Designing a nanobody against a DUF2283 protein

How does a binder cover a surface where carboxylates sit beside hydrocarbon side chains? Burying the hydrocarbon is favorable, but taking water away from a charge is costly unless a partner replaces it. That was the problem posed by an acidic site, made mostly of strands, on a DUF2283 domain-containing protein from the Microgenomates group.

The target sequence was: MKTKIEYEKKDDVLMIWFSQKKIDFAEQEGDAIMHFSKKNEPVLLEILDASKFLKETSKTLPLQVKQQIFSS

The starting nanobody was: QVQLVESGGGMVQPGGSLRLSCAASGFSIRRYYMSWVRRAPGKGPEWVSDIGRASSNVWYADSVKGRFTISRDNAKNTLYLQMNSLKPEDTALYYCARKLGEGPGGFDHWGQGTQVTVSS

Here is the predicted structure of the unmutated complex.
């Protein structure tokens, strides 16, 4: 399964899709929400207020992600 | 202190349209998945639609797909359901609900509901 990274600028939400499986439940830690399948497999990670988070960690991100977040 | 207040229900003829609103207070809807759930007379609750934290992530029950559109306005802290091509089987009390993520169950707050009646 290919990981897909999406950023929705309007809502400032970073999404990391780990699979296309059905989501069964989610767990939250601060601004990070991990969604899991029925078999406890990661499906989607959401990061809220992502521009602030990503600015603080931007050195570790792929260039394509940085360009999506910081392009106006 | 969390409150969800639905409005916009009413009586319409088959083929008609209604737009439901859900005003939220005590929390920011942008931080939650929001849902519409309906309860027809004599039946249990039926999930209608979800919208994710990214407003482009939307899900619909097969029975309403193509006819209903969920949306939200985070600045107004309000959730919407645009209902088109209404059928008598859409008659129900419609509730706005909050949950952590997509998936079955997990609702932690509900509104009082707004009645939609579709009859000739």
């Amino acid at each position: 399964m290919k990981t897909k990274i999406e950023y929705e600028k309007k809502d400032d939400v970073l999404m990391i899709w780990f699979s296309q499986k059905k989501i069964d439940f989610a767990e939250q830690e601060g601004d990070a929400i991990m969604h899991f399948s029925k078999k406890n497999e990661p499906v989607l990670l959401e990061i809220l207020d992502a521009s602030k988070f990503l600015k603080e960690t931007s050195k570790t991100l792929p260039l394509q992600v940085k360009q999506q977040i910081f392009s106006s | 202190q969390v409150q969800l207040v639905e409005s916009g229900g009413g009586m319409v003829q088959p083929g008609g349209s209604l737009r439901l609103s859900c005003a939220a207070s005590g929390f920011s809807i942008r931080r939650y998945y929001m849902s519409w759930v309906r309860r027809a007379p004599g039946k249990g609750p039926e999930w209608v639609s979800d919208i994710g934290r990214a407003s482009s992530n939307v899900w619909y029950a097969d029975s309403v797909k193509g006819r209903f559109t969920i949306s939200r306005d985070n600045a107004k802290n309000t959730l919407y359901l645009q209902m088109n091509s209404l059928k008598p089987e859409d008659t129900a009390l419609y509730y706005c609900a909050r949950k952590l993520g997509e998936g079955p169950g997990g609702f932690d707050h509900w509104g009082q509901g707004t009645q939609v009646t579709v009859s000739s």

The structures and binding effects here, however plausible, were all computed rather than measured. Numbering ran sequentially along each chain, without an antibody scheme.

At the outset, the nanobody's CDR1 and CDR2 loops met several of the target's acidic residues, while CDR3 lay along the target's stretch from Ile23 to Gln28. A script chose the mutations, all in the nanobody. Each variant was built on and compared with the best design so far, which I will call the reference.

1. The first variant carried p.Arg53Thr in CDR2, where the arginine had formed a salt bridge with target Glu46 and rested against target Ile33 and Leu48. It was predicted to improve binding and became the reference. Threonine hydrogen-bonded to target Glu46 and still touched Leu48, while binder Glu102 gained a backbone hydrogen bond with target His35. A small adjustment across the interface may have outweighed the lost salt bridge.

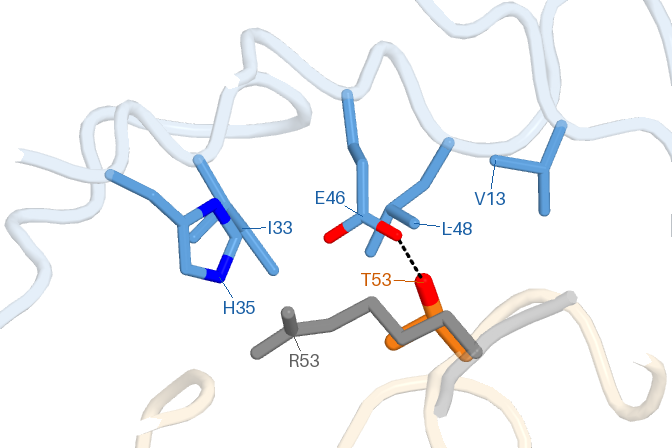
The p.Arg53Thr site, with the old side chain gray, the new one orange, and target residues including Glu46 and Leu48 blue. Here and below, any dashes link polar atoms that lie close in one sampled model; the description keeps to bonds found in a majority of the models.

2. Next came p.Thr53Arg and p.Asn57Lys in CDR2, with p.Leu100Asn and p.Gly101Phe in CDR3. Thr53 had contacted target Glu46 and Leu48, and Leu100 target Glu27 and Gln28. Asn57 had only grazed target Met15, Trp17 and Glu46, as Gly101 had target Ala26 and His35. Together the mutations were predicted to improve binding, and all were carried forward. Arg53 regained its contacts and added a hydrogen bond to target His35. Lys57 paired with target Glu6 and lay against Met15 and Trp17, while Phe101 covered target Ile23, Phe25, Ala26 and His35. These gains apparently outweighed several losses, including the contacts of position 100 and the salt bridge from binder Arg31 to target Asp49, though no single mutation could take the credit.

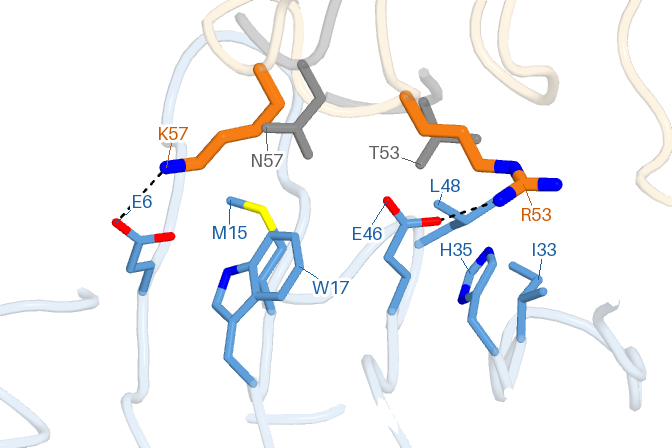
Mutations p.Thr53Arg and p.Asn57Lys, with target Glu6, Met15, Trp17, His35 and Glu46.

3. This variant combined p.Tyr33Trp in CDR1 with p.Ala54Pro and p.Ser55Ala in CDR2, plus p.Phe101Gly. Tyr33 had hydrogen-bonded to target Glu46, and Ser55 to target Glu8 and Asp11. Ala54 had nestled against target Glu8, Val13 and Met15, and Phe101 against the patch around target Phe25. The set was predicted to impair binding severely. No reliable bound arrangement emerged, and the blame could not be divided among the mutations.

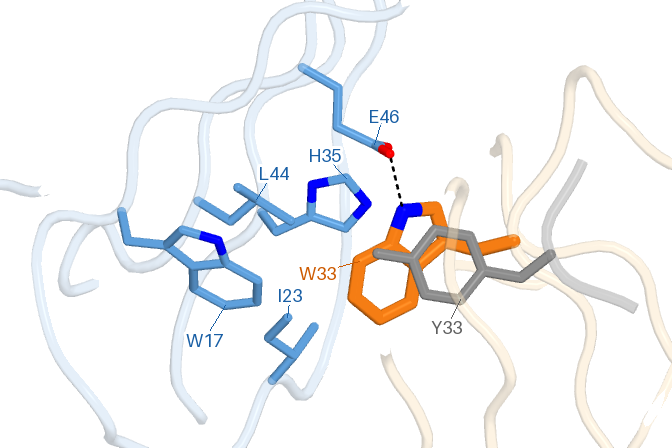
The p.Tyr33Trp site beside target Ile23, His35 and Glu46.

4. Here p.Tyr33Trp, p.Ala54Pro and p.Phe101Gly altered those same contacts, accompanied by p.Lys57Asn at the lysine that had paired with target Glu6. A large impairment of binding was predicted, again without a trustworthy complex. Keeping binder Ser55 was thus not enough in this combination.

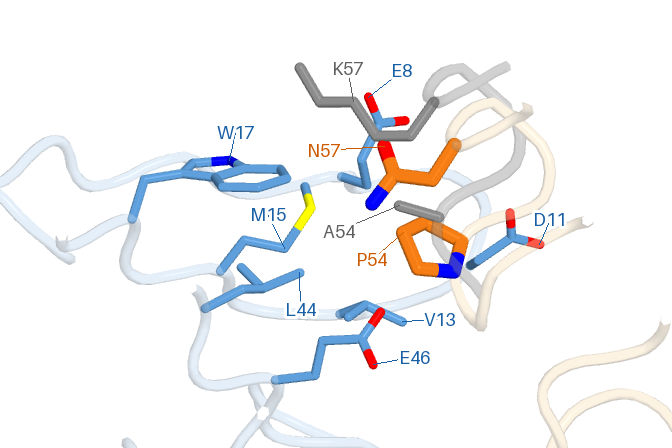
Mutations p.Ala54Pro and p.Lys57Asn near target Glu8, Val13, Met15 and Trp17.

5. In CDR1, p.Arg31Val replaced an arginine that had formed a salt bridge with target Asp31 and leaned on target Leu48. This alone was predicted to impair binding greatly, leaving the nanobody's placement uncertain. Short, branched valine probably supplied neither the charge nor the reach that these neighbors favored.

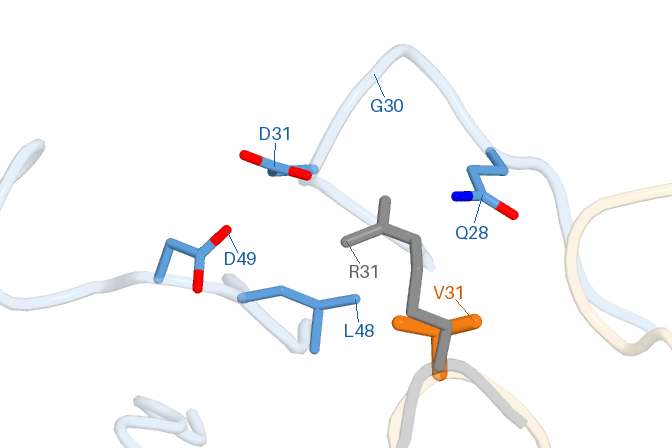
The p.Arg31Val variant laid onto the reference pose, near target Asp31, Leu48 and Asp49.

6. The mutation p.Ser56Arg changed a CDR2 serine that had made hydrogen bonds, including one through the backbone, with target Glu8. Binding was predicted to be strongly impaired, and no dependable contacts could be assigned. Although arginine complements glutamate in charge, it may have been unable to reproduce serine's short-range geometry.

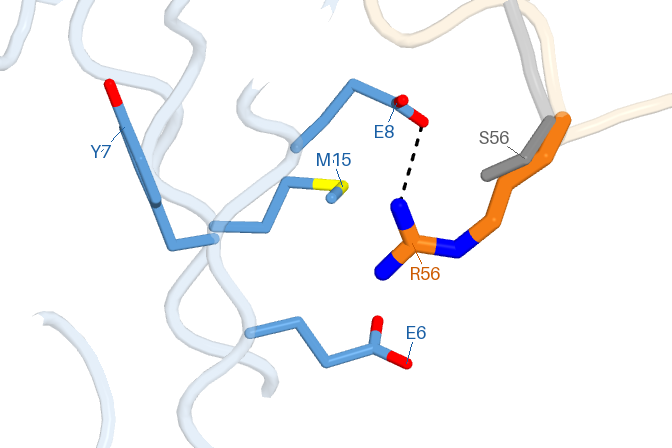
The p.Ser56Arg site with target Glu6, Tyr7, Glu8 and Met15.

7. The next set was p.Arg30His, p.Tyr33Ala, p.Arg53Met and p.Ala54Leu. Arg30 in CDR1 had paired with target Asp49, Tyr33 and Arg53 had shared target Glu46, and Ala54 had sat against target Val13 and its neighbors. The variant was predicted to impair binding severely and gave no convincing complex. Removing several partners of the target's carboxylates was one plausible cause, and crowding at position 54 another.

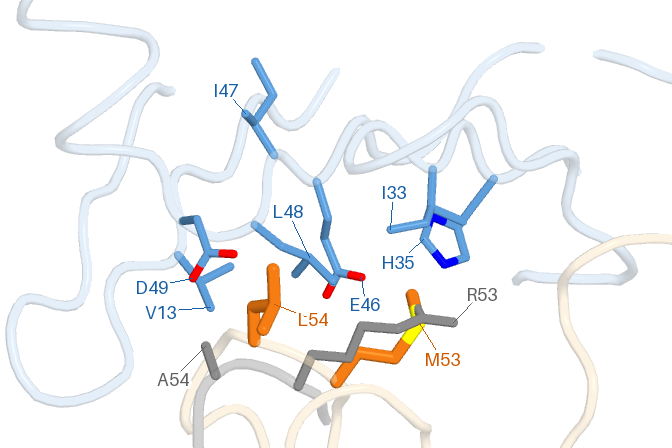
Mutations p.Arg53Met and p.Ala54Leu laid onto the reference pose, near target Val13, Ile33, Glu46 and Leu48.

8. Then p.Ala54Leu appeared alone, at the alanine that had touched target Glu8, Val13 and Met15. It was predicted to impair binding sharply, with no reliable placement on the target. The likeliest reading was that this space held a methyl group but had little room for more.

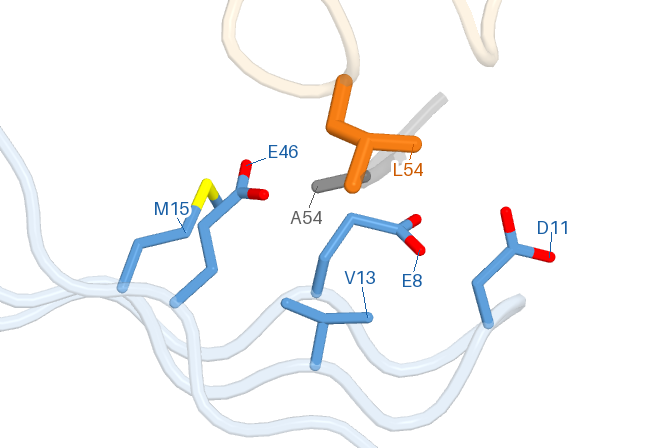
The p.Ala54Leu site among target Glu8, Val13 and Met15.

9. In CDR3, p.Glu102Lys reversed the charge of a residue that by now had no persistent contact with the target. The change was predicted to improve binding, and this variant became the reference. Lysine made no lasting contact either, so direct interactions did not explain the result. Longer-range attraction to the acidic site, in place of repulsion, was a reasonable guess.

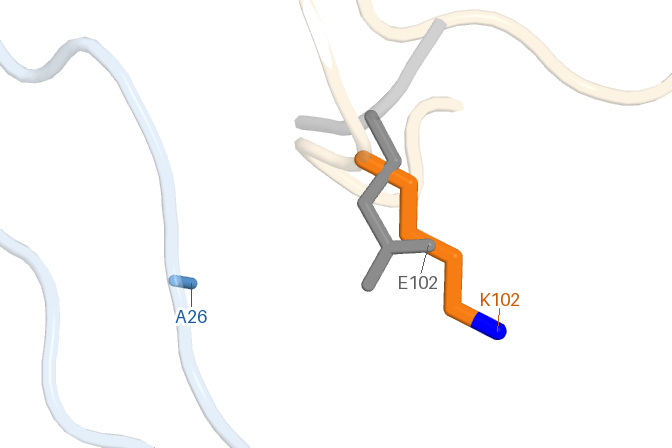
The p.Glu102Lys site with target Ala26.

10. The mutation p.Arg53Thr returned, now replacing an arginine that had contacted target Ile33, His35, Glu46 and Leu48. This time it was predicted to impair binding, and arginine stayed. Threonine hydrogen-bonded to target Glu46 and touched Leu48, while binder Arg31 reached the backbone of target Gly30 and binder Tyr33 met target His35. The same mutation had therefore given opposite outcomes in different backgrounds, perhaps because arginine now also had a hydrogen bond to target His35 to lose.

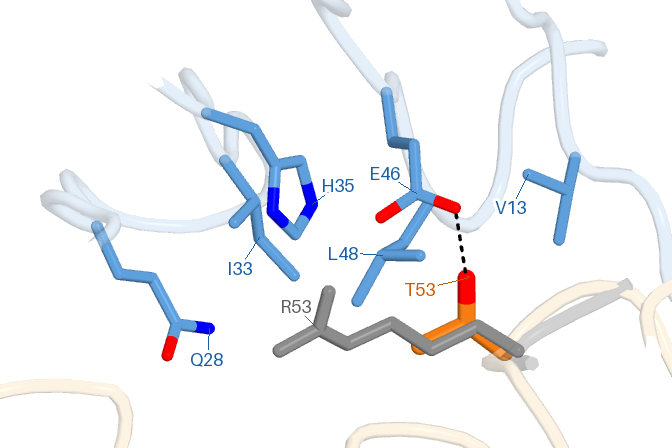
The p.Arg53Thr site with target Ile33, His35, Glu46 and Leu48.

11. This variant brought together p.Ala54Pro, p.Lys57Asp, p.Phe101Gly and p.Gly105Ser. The first three positions had engaged the target around Val13, Glu6 and Phe25, respectively, whereas Gly105 in CDR3 had no regular partner. The prediction was a major impairment of binding, with the complex poorly defined. Aspartate might have repelled target Glu6, but that effect could not be separated from the others.

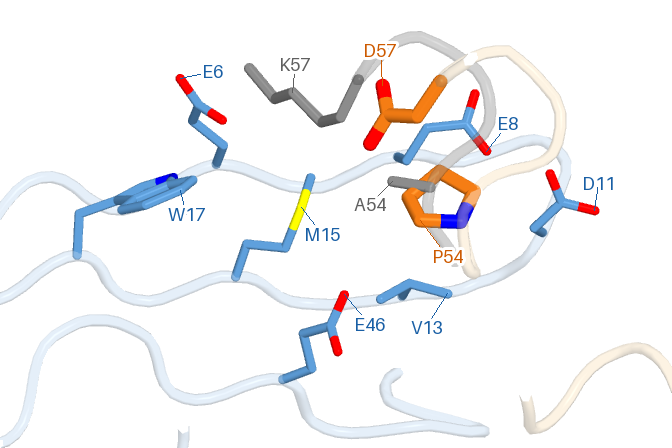
Mutations p.Ala54Pro and p.Lys57Asp near target Glu6, Glu8, Val13 and Met15.

12. Another combination comprised p.Tyr33Arg, p.Ala54Leu, p.Lys57Asn and p.Phe107Ser. Tyr33 had bonded to target Glu46, Ala54 and Lys57 had both touched target Met15, and Phe107 in CDR3 had made no sustained contact. It was predicted to impair binding heavily, and no credible arrangement was found. Leucine at position 54 had already been damaging alone and might have sufficed here.

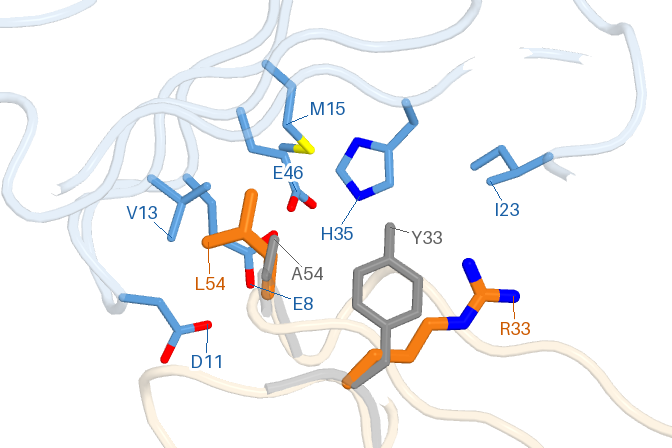
Mutations p.Ala54Leu and p.Tyr33Arg laid onto the reference pose, near target Val13, Met15, His35 and Glu46.

13. On its own, p.Phe101Gly removed the ring that had covered target Ile23, Phe25, Ala26 and His35. Binding was predicted to be greatly impaired. Glycine held no contact, and binder Arg53 lost its hydrogen bond to target His35, although binder Tyr33 now touched that histidine. The ring probably both buried a largely nonpolar patch and helped organize the neighboring interactions.

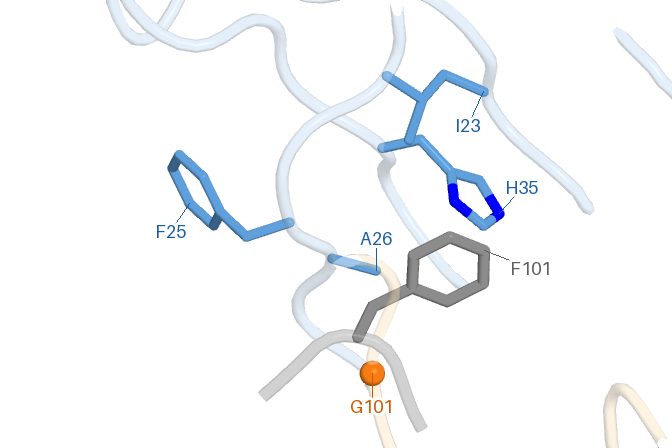
The p.Phe101Gly site with target Ile23, Phe25, Ala26 and His35.

14. With p.Arg53Trp, an aromatic side chain replaced the arginine that had bonded to target Glu46 and His35. Predicted binding was essentially unchanged, and the reference was retained. Tryptophan spread over target Val13, Gln28, Asp31, Ala32, Ile33, Glu46 and Leu48, and binder Tyr33 took up a hydrogen bond to target His35. Broader packing seemed to offset the loss of the salt bridge, of backbone hydrogen bonds with target Glu8, and of the contact between binder Phe101 and target Ile23.

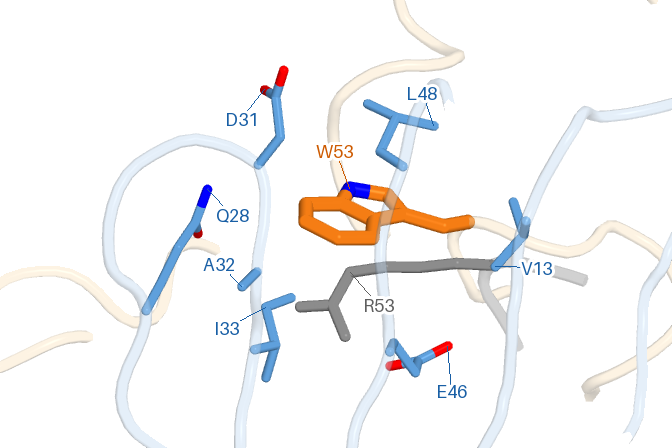
The p.Arg53Trp site among target Val13, Gln28, Ile33, Glu46 and Leu48.

15. The mutations p.Arg31Met, p.Ser56Lys, p.Lys57Leu and p.Phe101Trp changed the partners of target Asp31, Glu8, Glu6 and the Phe25 patch, respectively. They were predicted to impair binding. Met31 still touched target Leu48, Lys56 kept the backbone hydrogen bond with target Glu8, Leu57 met target Trp17, and Trp101 covered the old patch plus target Asp24. The lost salt bridges were a likely cost. Still, the penalty was smaller than for valine at 31 or arginine at 56 alone, suggesting that the particular replacement, or its context, mattered.

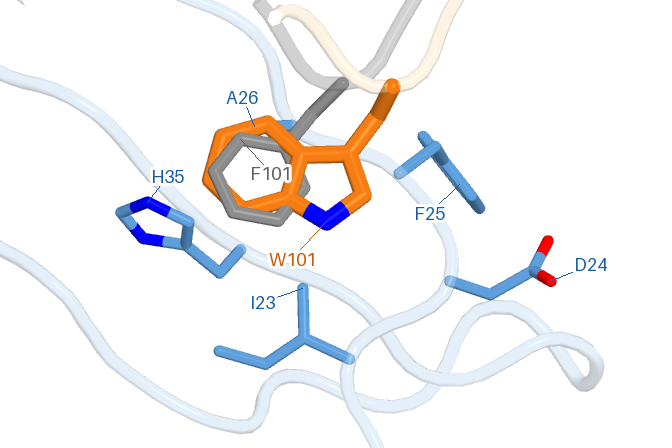
The p.Phe101Trp site with target Ile23, Asp24, Phe25, Ala26 and His35.

16. Next, p.Tyr33Trp was made by itself, at the tyrosine that had lain against target Glu46 and hydrogen-bonded to it. An improvement in binding was predicted, and the mutation joined the reference. Tryptophan preserved both interactions and also reached target Ile23, while binder Trp59 settled against target Trp17. The indole apparently added nonpolar surface while still offering a hydrogen-bond donor. In variants 3 and 4, its companion mutations had probably masked any benefit.

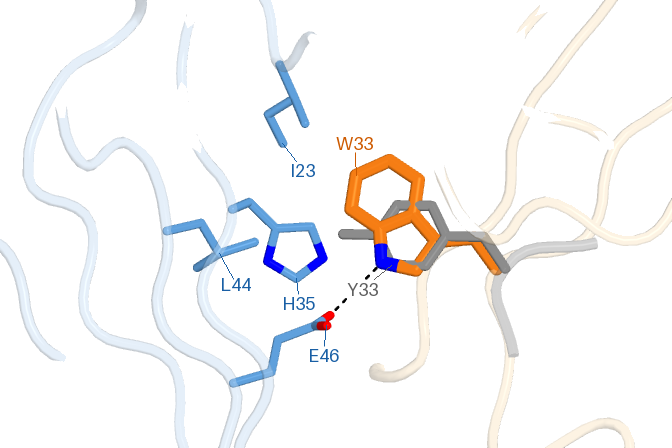
The p.Tyr33Trp site with target Ile23, His35, Leu44 and Glu46.

17. This variant carried p.Trp33Asn, p.Arg53Ile, p.Ser55His and p.Trp59Val. Trp33 and Arg53 had held target Glu46, Ser55 had bonded to target Glu8 and Asp11, and Trp59 in CDR2 had touched target Trp17. The combination was predicted to impair binding drastically, and the nanobody could not be placed with confidence. Aromatic surface and polar partners were presumably lost together, in unknown shares.

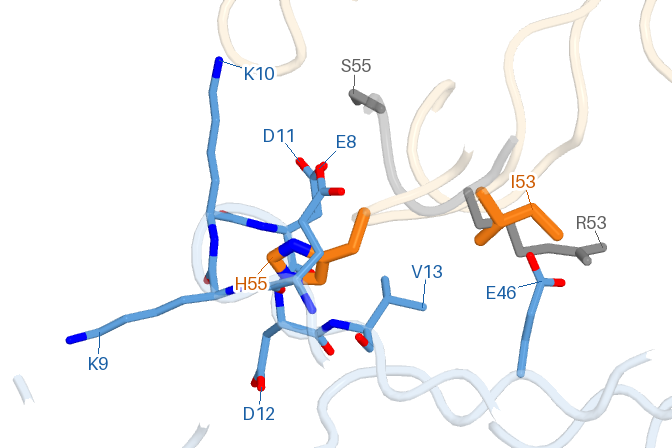
Mutations p.Arg53Ile and p.Ser55His laid onto the reference pose, near target Glu8, Asp11, Val13 and Glu46.

18. The mutations p.Ala54Val, p.Ser55Asn and p.Ser56Met enlarged the CDR2 residues that had met target Glu8, while p.Phe101Ala shortened the side chain over target Phe25. Severely impaired binding was predicted, without an interpretable interface. Crowding in CDR2 and loss of the ring both fitted the earlier single mutations, though neither was isolated here.

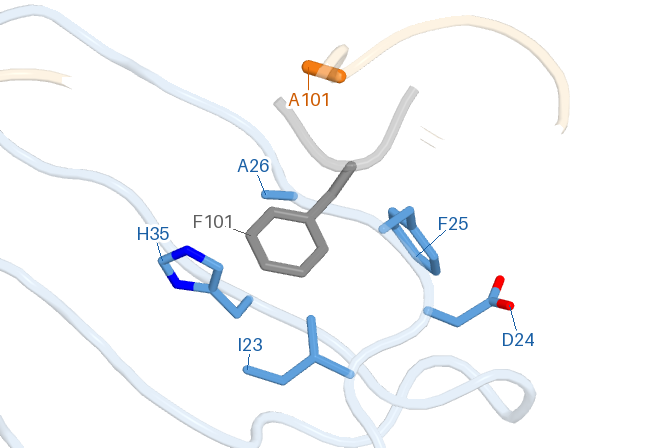
The p.Phe101Ala site laid onto the reference pose, near target Ile23, Phe25, Ala26 and His35.

19. The mutation p.Arg53Lys exchanged one positive side chain for another, where arginine had contacted target Ile33, His35, Glu46 and Leu48. It was predicted to impair binding greatly. Lysine kept the salt bridge with target Glu46 and the contact with Leu48 but missed Ile33 and His35, and binder Ser55 lost its backbone hydrogen bond with target Glu8. Charge alone seemed insufficient. A broad, flat group, which arginine and tryptophan share, may have mattered more in this background, although the contacts did not fully explain why lysine fared worse than threonine.

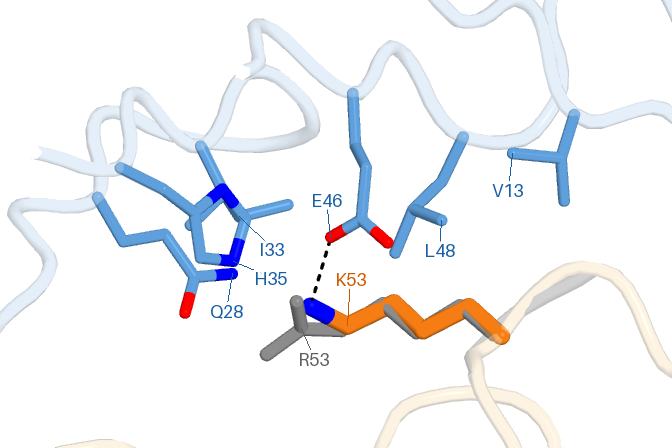
The p.Arg53Lys site with target Ile33, His35, Glu46 and Leu48.

The best design overall was variant 16, which had a confidently modelled interface and was predicted to bind far better than the starting nanobody. It carried p.Tyr33Trp, p.Asn57Lys, p.Leu100Asn, p.Gly101Phe and p.Glu102Lys.

Its sequence was: QVQLVESGGGMVQPGGSLRLSCAASGFSIRRYWMSWVRRAPGKGPEWVSDIGRASSKVWYADSVKGRFTISRDNAKNTLYLQMNSLKPEDTALYYCARKNFKGPGGFDHWGQGTQVTVSS

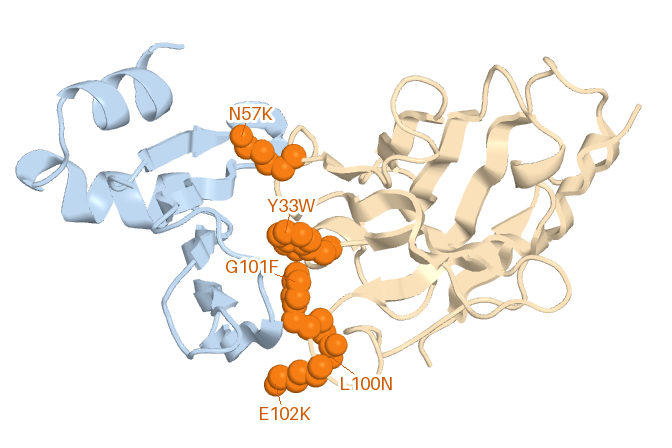
The whole final complex, with the target pale blue, the binder pale orange, and side chains that differ from the start as orange spheres.

So what did this target want from a binder? The predictions favored aromatic side chains on its nonpolar patches, with positive charges facing its carboxylates. Binder Phe101 covered the patch around target Phe25, and binder Trp33 linked target Ile23 and Glu46. At binder position 53, arginine combined packing with bonds to target Glu46 and His35, and tryptophan did about as well. Binder Arg30, Arg31 and Lys57 paired with target Asp49, Asp31 and Glu6, respectively, though only Arg31 was tested alone. Lysine was preferred to glutamate at binder position 102, even without a direct partner.

The predictions also favored small residues at binder positions 54 to 56, with alanine against target Val13 and Met15 and serines bonding to target Glu8 and Asp11. They argued against leucine at 54, arginine at 56, valine at 31, lysine at 53 and removal of the ring at 101. Threonine at 53 was favored early and disfavored later, so each of these preferences is worth checking again once the neighboring residues change.